Side-chain replacements in a minibinder against a Rieske domain

How can a helical binder grip a surface made mostly of loops, where acidic and basic side chains sit beside exposed backbone and small hydrophobic patches? This site on a Rieske domain-containing protein from Nitrospirota posed that problem for an 84-residue minibinder, which faced it with helices 2 and 3. All structures and outcomes here are model predictions, untested by experiment.

Target sequence: MPFVPVAKVSDIPPGSALLVEMKERDIALYYLDGQVYATTDLCPHQGASLSGGTLNGEKIVCPWHQWCFNVKDGSSPMNPRLKIKTYEVKEEGDQVFVMVPDSE

Starting binder: NALYRAALRIMERILKKYPSPTVEHVLERILRKIRRFKVTSLEEIQRIINSVNREYLEVLGMEDVAFDFFDELYDMFLDYFENQ

In silico complex, binder last:
Amino acid sequence: MPFVPVAKVSDIPPGSALLVEMKERDIALYYLDGQVYATTDLCPHQGASLSGGTLNGEKIVCPWHQWCFNVKDGSSPMNPRLKIKTYEVKEEGDQVFVMVPDSE
Amino acid sequence: NALYRAALRIMERILKKYPSPTVEHVLERILRKIRRFKVTSLEEIQRIINSVNREYLEVLGMEDVAFDFFDELYDMFLDYFENQ
Repeated sequence: MPFVPVAKVSDIPPGSALLVEMKERDIALYYLDGQVYATTDLCPHQGASLSGGTLNGEKIVCPWHQWCFNVKDGSSPMNPRLKIKTYEVKEEGDQVFVMVPDSE
Repeated sequence: NALYRAALRIMERILKKYPSPTVEHVLERILRKIRRFKVTSLEEIQRIINSVNREYLEVLGMEDVAFDFFDELYDMFLDYFENQ
């Protein structure tokens, strides 16, 4: 699975997220404590956009029904059976790369 | 932007038949990709539909809804391209 260039660190809004629309998936990027993290943009609650939510500490808060997910590992503190997909991130200067499967 | 306008009409019909917030979010994501990636062919539409379907199945596990809805969506785009 290759690292694909997706955004600049400087484009990631503090306290929020950056939506990265790829042809085959949507990813949310977060800047937290000097590092970039990546999760799916799809909230398990009805598929709402996590990047439209608020980053509160380490947790992205879904804009619909305020489900929360830790951006580092995808876990939900409110429901231990819920976990969202995270992606491995690499930063080279201001360039953010995310490890994703090749396009099919 | 004839394809984009056709997509809006197609998705309006699908949402009427399958009225749910999940279907609405799926349609909006597909519509944005058609616009953003300047989609022009049925093959590109099919790849987008299939990948969005796969992503939602991985997250939500909604196989039954996804099968009926996504197949019908594809068929309506097929009809559009055949009548151009």

Each mutant made one replacement in the running best binder, initially the starting design, and was compared with it.

E55->R, in helix 3, left the modelled interface about level and was not kept. The glutamate had touched target R25 and L42 and hydrogen-bonded to the D26 backbone. Arginine retained L42 and formed a salt bridge with target E104, but lost the hydrogen bond and put positive charge near R25. These effects may have cancelled.

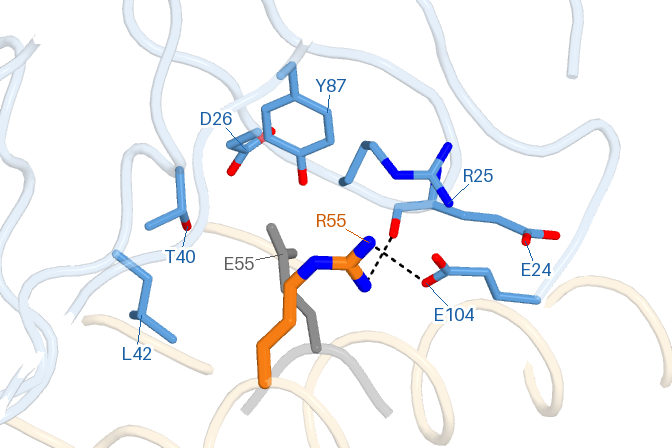
E55->R, with the old side chain in gray, the new one in orange, and target residues including R25, D26, L42 and E104 in blue. These views use one predicted model apiece and draw its polar contacts as dashes; the description keeps to bonds found in a majority of the models.

With Y56->F, next along helix 3, the modelled interface held steady, and tyrosine stayed. Phenylalanine still lay against target L42 but lacked the hydroxyl that had bonded to the G47 backbone. New hydrogen bonds elsewhere, including one from binder R29 to the backbone of target A48, may have compensated.

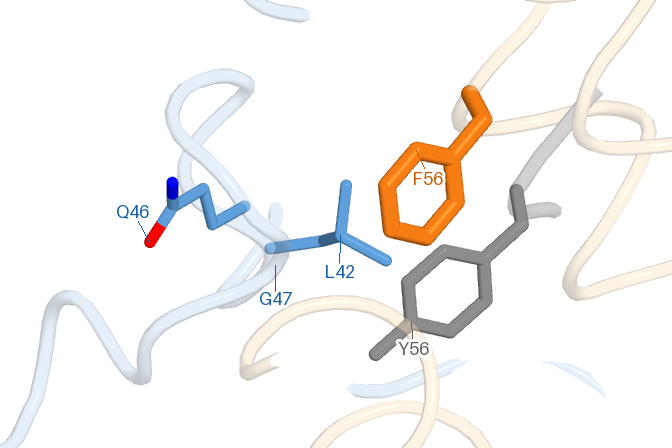
Y56->F beside target L42, Q46 and G47.

R29->G, in helix 2, made the modelled interface deteriorate. Arginine had paired with target D26 and D41, rested on L42 and hydrogen-bonded to the G47 backbone. The mutant could not be placed reliably, probably because glycine offers none of this chemistry and also tends to weaken helices.

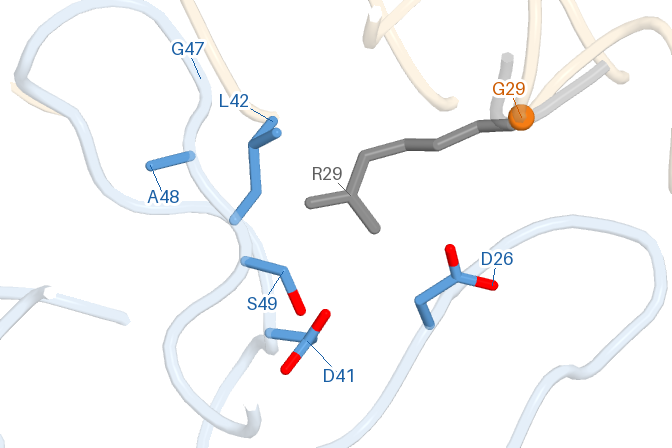
R29->G with target D26, D41, L42 and G47.

V59->I, in helix 3, made little difference to the modelled interface and was set aside. Valine had touched target L42 and P44, whereas isoleucine touched P44 and I84. The extra carbon apparently just exchanged one hydrophobic partner for another.

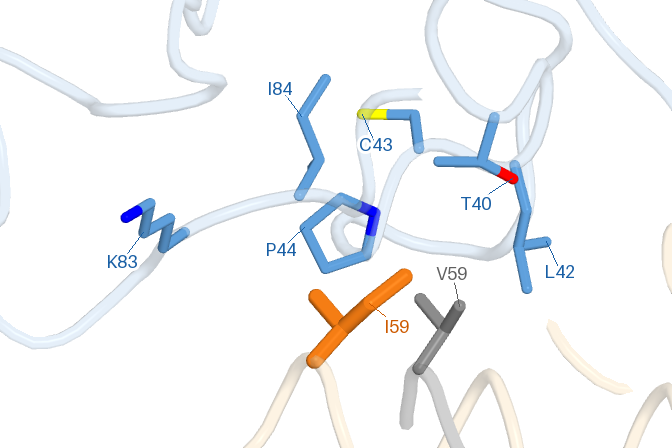
V59->I near target L42, P44 and I84.

After V59->A, the modelled interface improved, and this mutant became the running best. Alanine kept only target P44 as a partner. Elsewhere, binder R36 gained a salt bridge with target E21 and binder E55 a hydrogen bond to target T40, though other contacts disappeared. A smaller, helix-favoring residue may have let the binder settle more comfortably.

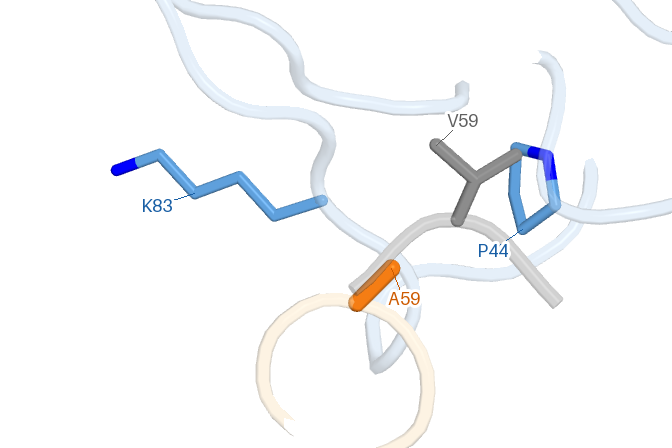
V59->A near target P44 and K83, with the old binder laid onto the new pose.

M62->L, in a binder loop, left the modelled interface essentially unchanged and was not adopted. Neither side chain consistently reached the target. Contacts appeared elsewhere, including a backbone hydrogen bond between binder A59 and target K83, without a net benefit.

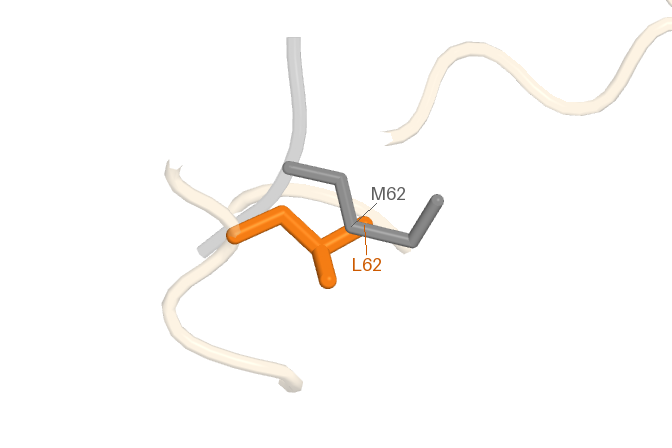
M62->L, with no target residue close enough to draw.

F37->M, in helix 2, caused a sharp deterioration of the modelled interface. The ring had lain across target E21, M22 and K23, and the mutant had no dependable binding pose. Methionine is hydrophobic too, but its flexible chain probably could not replace a broad, flat face.

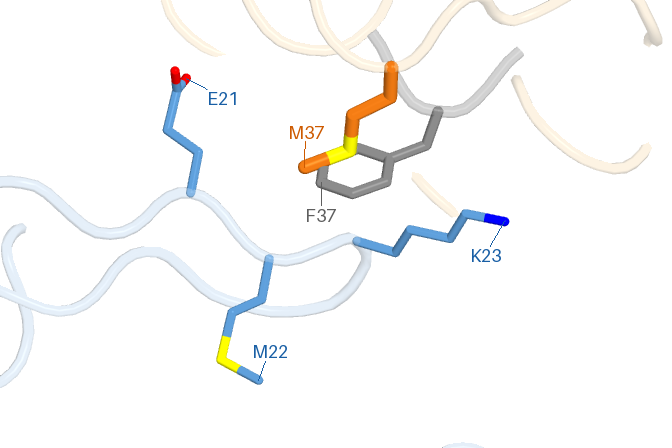
F37->M against target E21, M22 and K23.

With T22->V, also in helix 2, the modelled interface deteriorated. Both residues touched target Q46, and binder R32 even gained a salt bridge with target D26, so the contacts did not explain the result. Valine nearly matches threonine in shape, which suggests that the hydroxyl mattered.

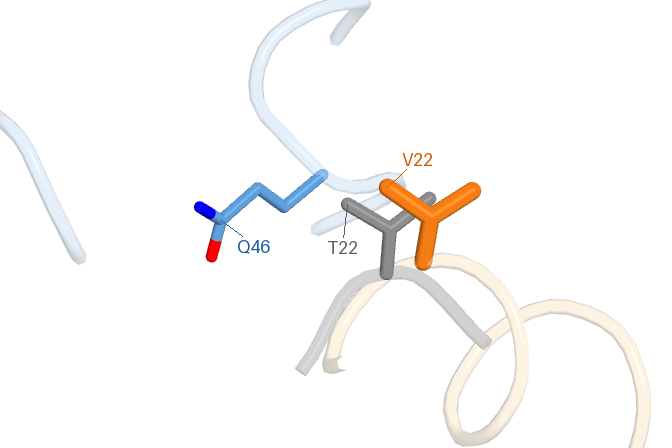
T22->V beside target Q46.

F37->I made the modelled interface deteriorate severely. Without the ring over target E21, M22 and K23, the binder's placement again became uncertain. Neither a branched nor a flexible hydrophobic chain had substituted for phenylalanine, pointing to a need for its aromatic shape.

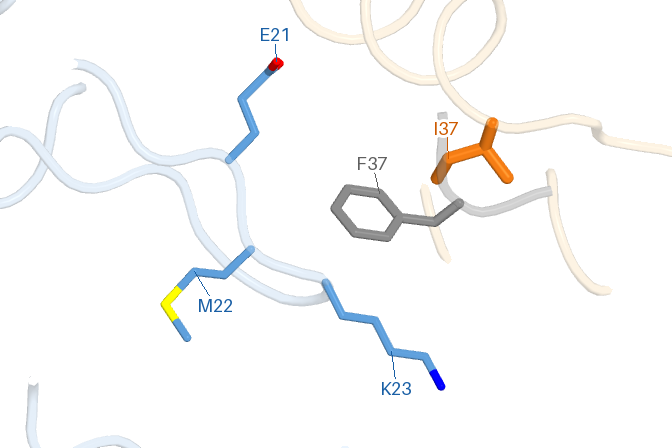
F37->I against target E21, M22 and K23.

E55->R, now made in the binder carrying A59, improved the modelled interface and was carried forward. Glutamate had hydrogen-bonded to target T40 and touched L42. Arginine lay along target T40, L42 and K85 and paired with E104, despite the like charge of R25 nearby. Binder S51 and R54 also engaged E104. The same replacement had been neutral with valine at binder position 59, so its value apparently depended on that neighbor one helical turn away.

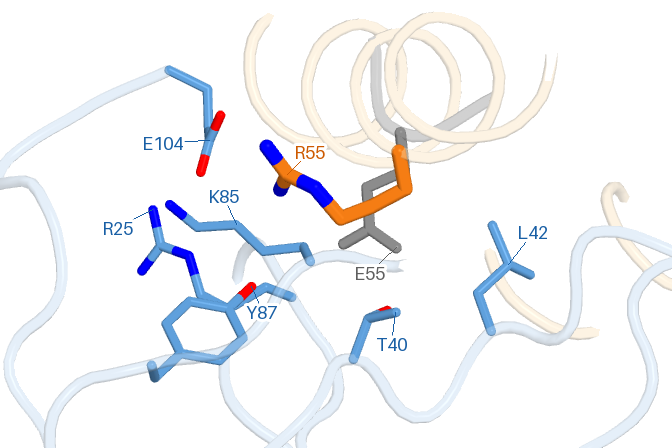
E55->R among target R25, T40, L42, K85 and E104.

E63->I, in a binder loop, brought an improvement in the modelled interface and joined the running best. Neither residue had a lasting contact with the target, and binder L60 lost its contact with target P44. The contacts offered no explanation, although removing a negative charge from a binder facing several acidic residues might have helped.

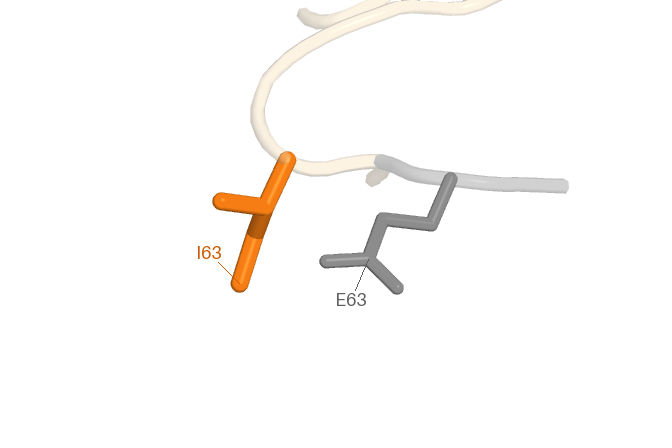
E63->I, with the old binder laid onto the new pose and no target residue close enough to draw.

Following H25->N, in helix 2, the modelled interface was much as before, so histidine remained. Asparagine preserved the hydrogen bond to the backbone of target Q46 while touching G47 in place of W64. Its amide seemed an adequate substitute for the polar ring.

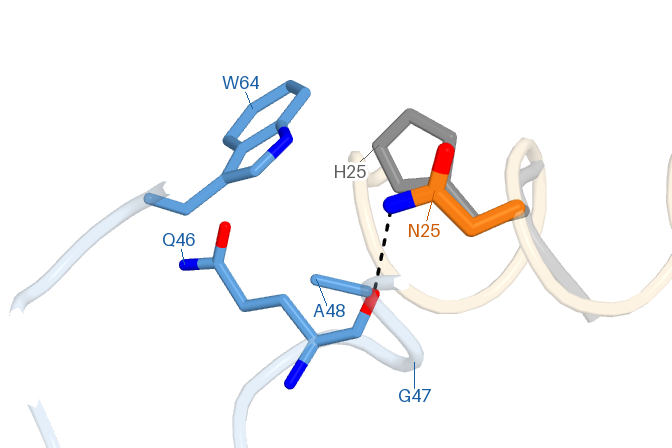
H25->N near target Q46, G47 and W64.

K38->G, in the loop after helix 2, led the modelled interface to deteriorate greatly. Neither residue made steady contact with the target, but binder K33 lost its packing against target E24 and R25. Glycine may have loosened the backbone next to binder F37 and disturbed the adjoining helix.

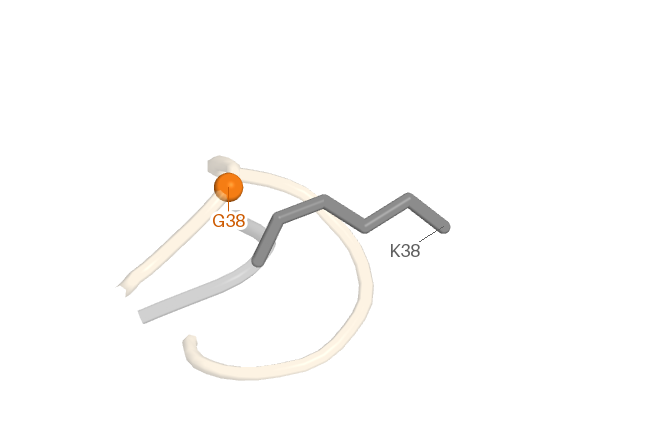
K38->G, with no target residue close enough to draw.

With H25->D, the modelled interface deteriorated steeply. Histidine had bonded to the backbone of target Q46 and touched W64, whereas the mutant yielded no trustworthy pose. Since the similarly sized asparagine was tolerated, the likely cause was aspartate's negative charge or its inability to donate a side-chain hydrogen bond.

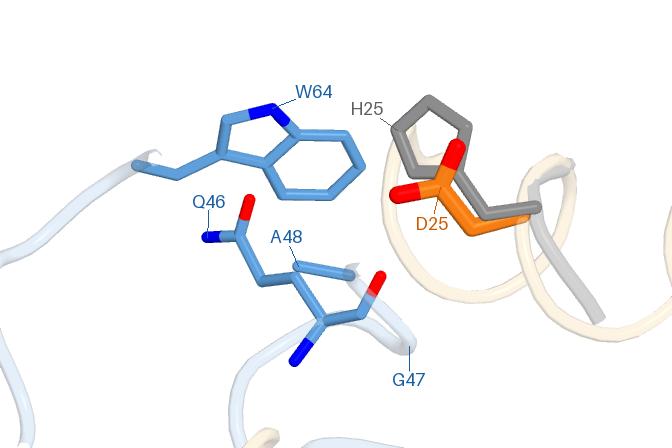
H25->D near target Q46, G47 and W64, with the mutant laid onto the earlier design's pose.

R29->K produced a large deterioration in the modelled interface. Arginine had linked target D26 and D41 with the backbone of G47 and A48 while resting on L42. Lysine preserved the charge, yet no reliable complex emerged. This network probably required the reach and spread of hydrogen-bond donors that arginine's guanidinium group provides.

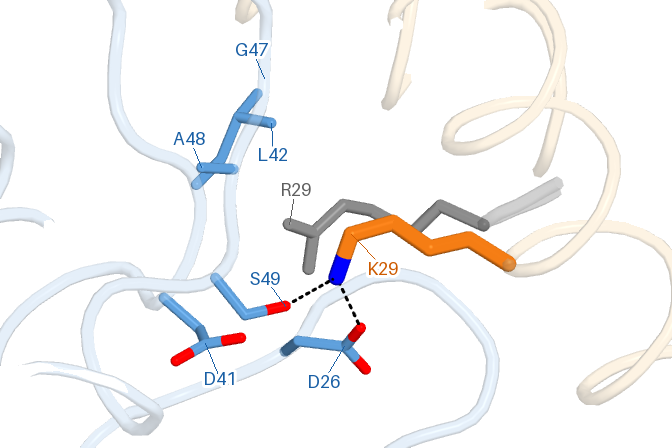
R29->K with target D26, D41, G47 and A48.

M62->L, repeated in the binder that now had R55 and I63, made the modelled interface deteriorate. The position still had no steady target partner, and the added contacts, such as a salt bridge from binder K33 to target E21, did not account for the decline. The neighboring isoleucine may have altered what the loop tolerated.

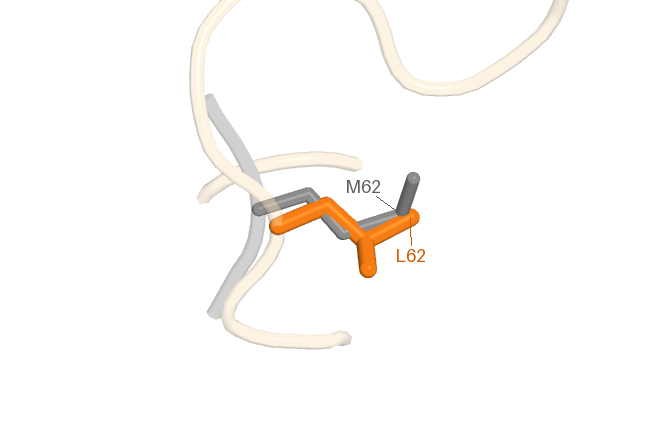
M62->L, with no target residue near enough to show.

After R54->N, in helix 3, the modelled interface deteriorated drastically. Arginine had held target E104 through a salt bridge and a backbone hydrogen bond. In the mutant the binder shifted, leaving asparagine only grazing target P44, H45 and Q46. The long, charged side chain had probably helped fix the position of helix 3.

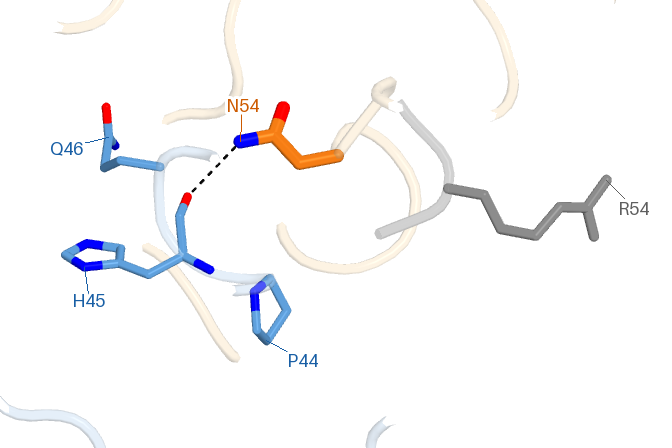
R54->N near target P44, H45 and Q46, with the old binder laid onto the new pose.

A59->W made the modelled interface deteriorate badly. Where alanine had touched only target P44, tryptophan also reached L42, C43, L82 and I84 and hydrogen-bonded to the K83 backbone. However, binder K33, S51 and R55 lost packing against target E24, E104 and T40, respectively. The bulky ring may have gained local contacts at the expense of the wider fit.

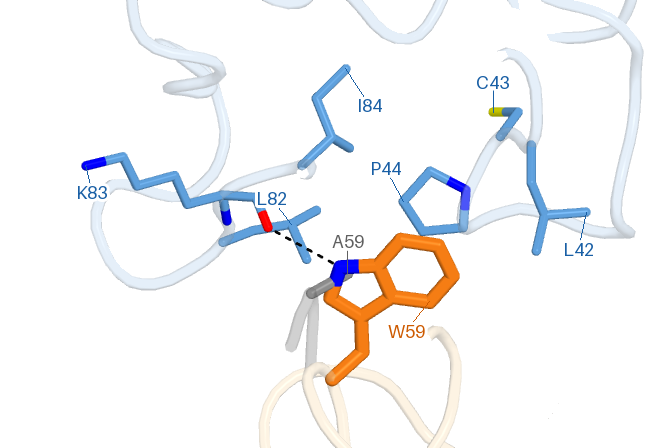
A59->W among target L42, P44, L82, K83 and I84.

With R47->W, in helix 3, the modelled interface deteriorated sharply. Tryptophan lay against target K23 and E24 but could not reproduce arginine's salt bridge to E24. Binder H25 and K33 also lost hydrogen bonds to the backbone of target Q46 and R25, respectively. Extra packing seemed a poor trade for these polar links.

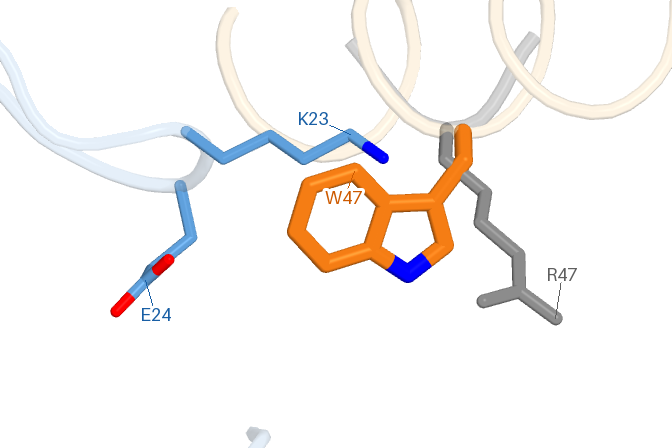
R47->W beside target K23 and E24, with the old binder laid onto the new pose.

The best design overall carried V59->A, E55->R and E63->I. Its modelled interface was greatly improved over the start and was predicted with confidence.

Final binder: NALYRAALRIMERILKKYPSPTVEHVLERILRKIRRFKVTSLEEIQRIINSVNRRYLEALGMIDVAFDFFDELYDMFLDYFENQ

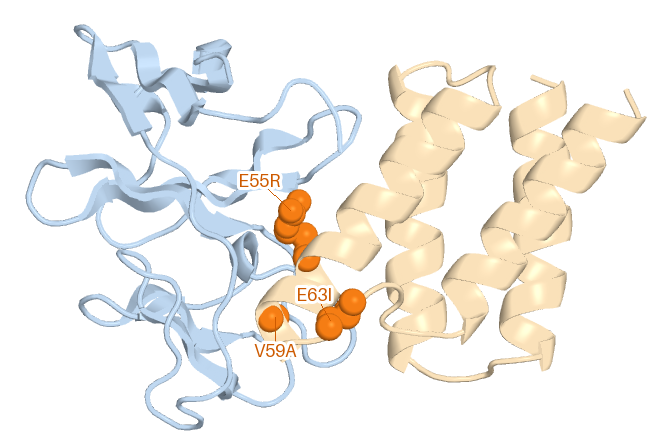
The final complex, with the target pale blue, the binder pale orange and the side chains that differ from the start as orange spheres.

On binder helix 2, the predictions favored arginine at 29 to join target D26, D41 and the G47 and A48 backbone, and phenylalanine at 37 to cover target E21 to K23. Binder position 25 accepted histidine or asparagine against the backbone of target Q46, and position 22 preferred threonine to valine. Binder R32, K33 and R36 supplied further salt bridges, though they were never varied.

On helix 3, the predictions favored arginine at 47 for target E24, arginines at 54 and 55 for target E104, and a small alanine at 59 against target P44, with binder R55 helping only once that alanine was present. Either tyrosine or phenylalanine served at 56. They argued against aspartate at binder position 25, lysine or glycine at 29, methionine or isoleucine at 37, and tryptophan at 47 or 59. Even without steady target contacts the binder loops mattered, with lysine favored over glycine at 38, isoleucine over glutamate at 63 and, in the final design, methionine over leucine at 62.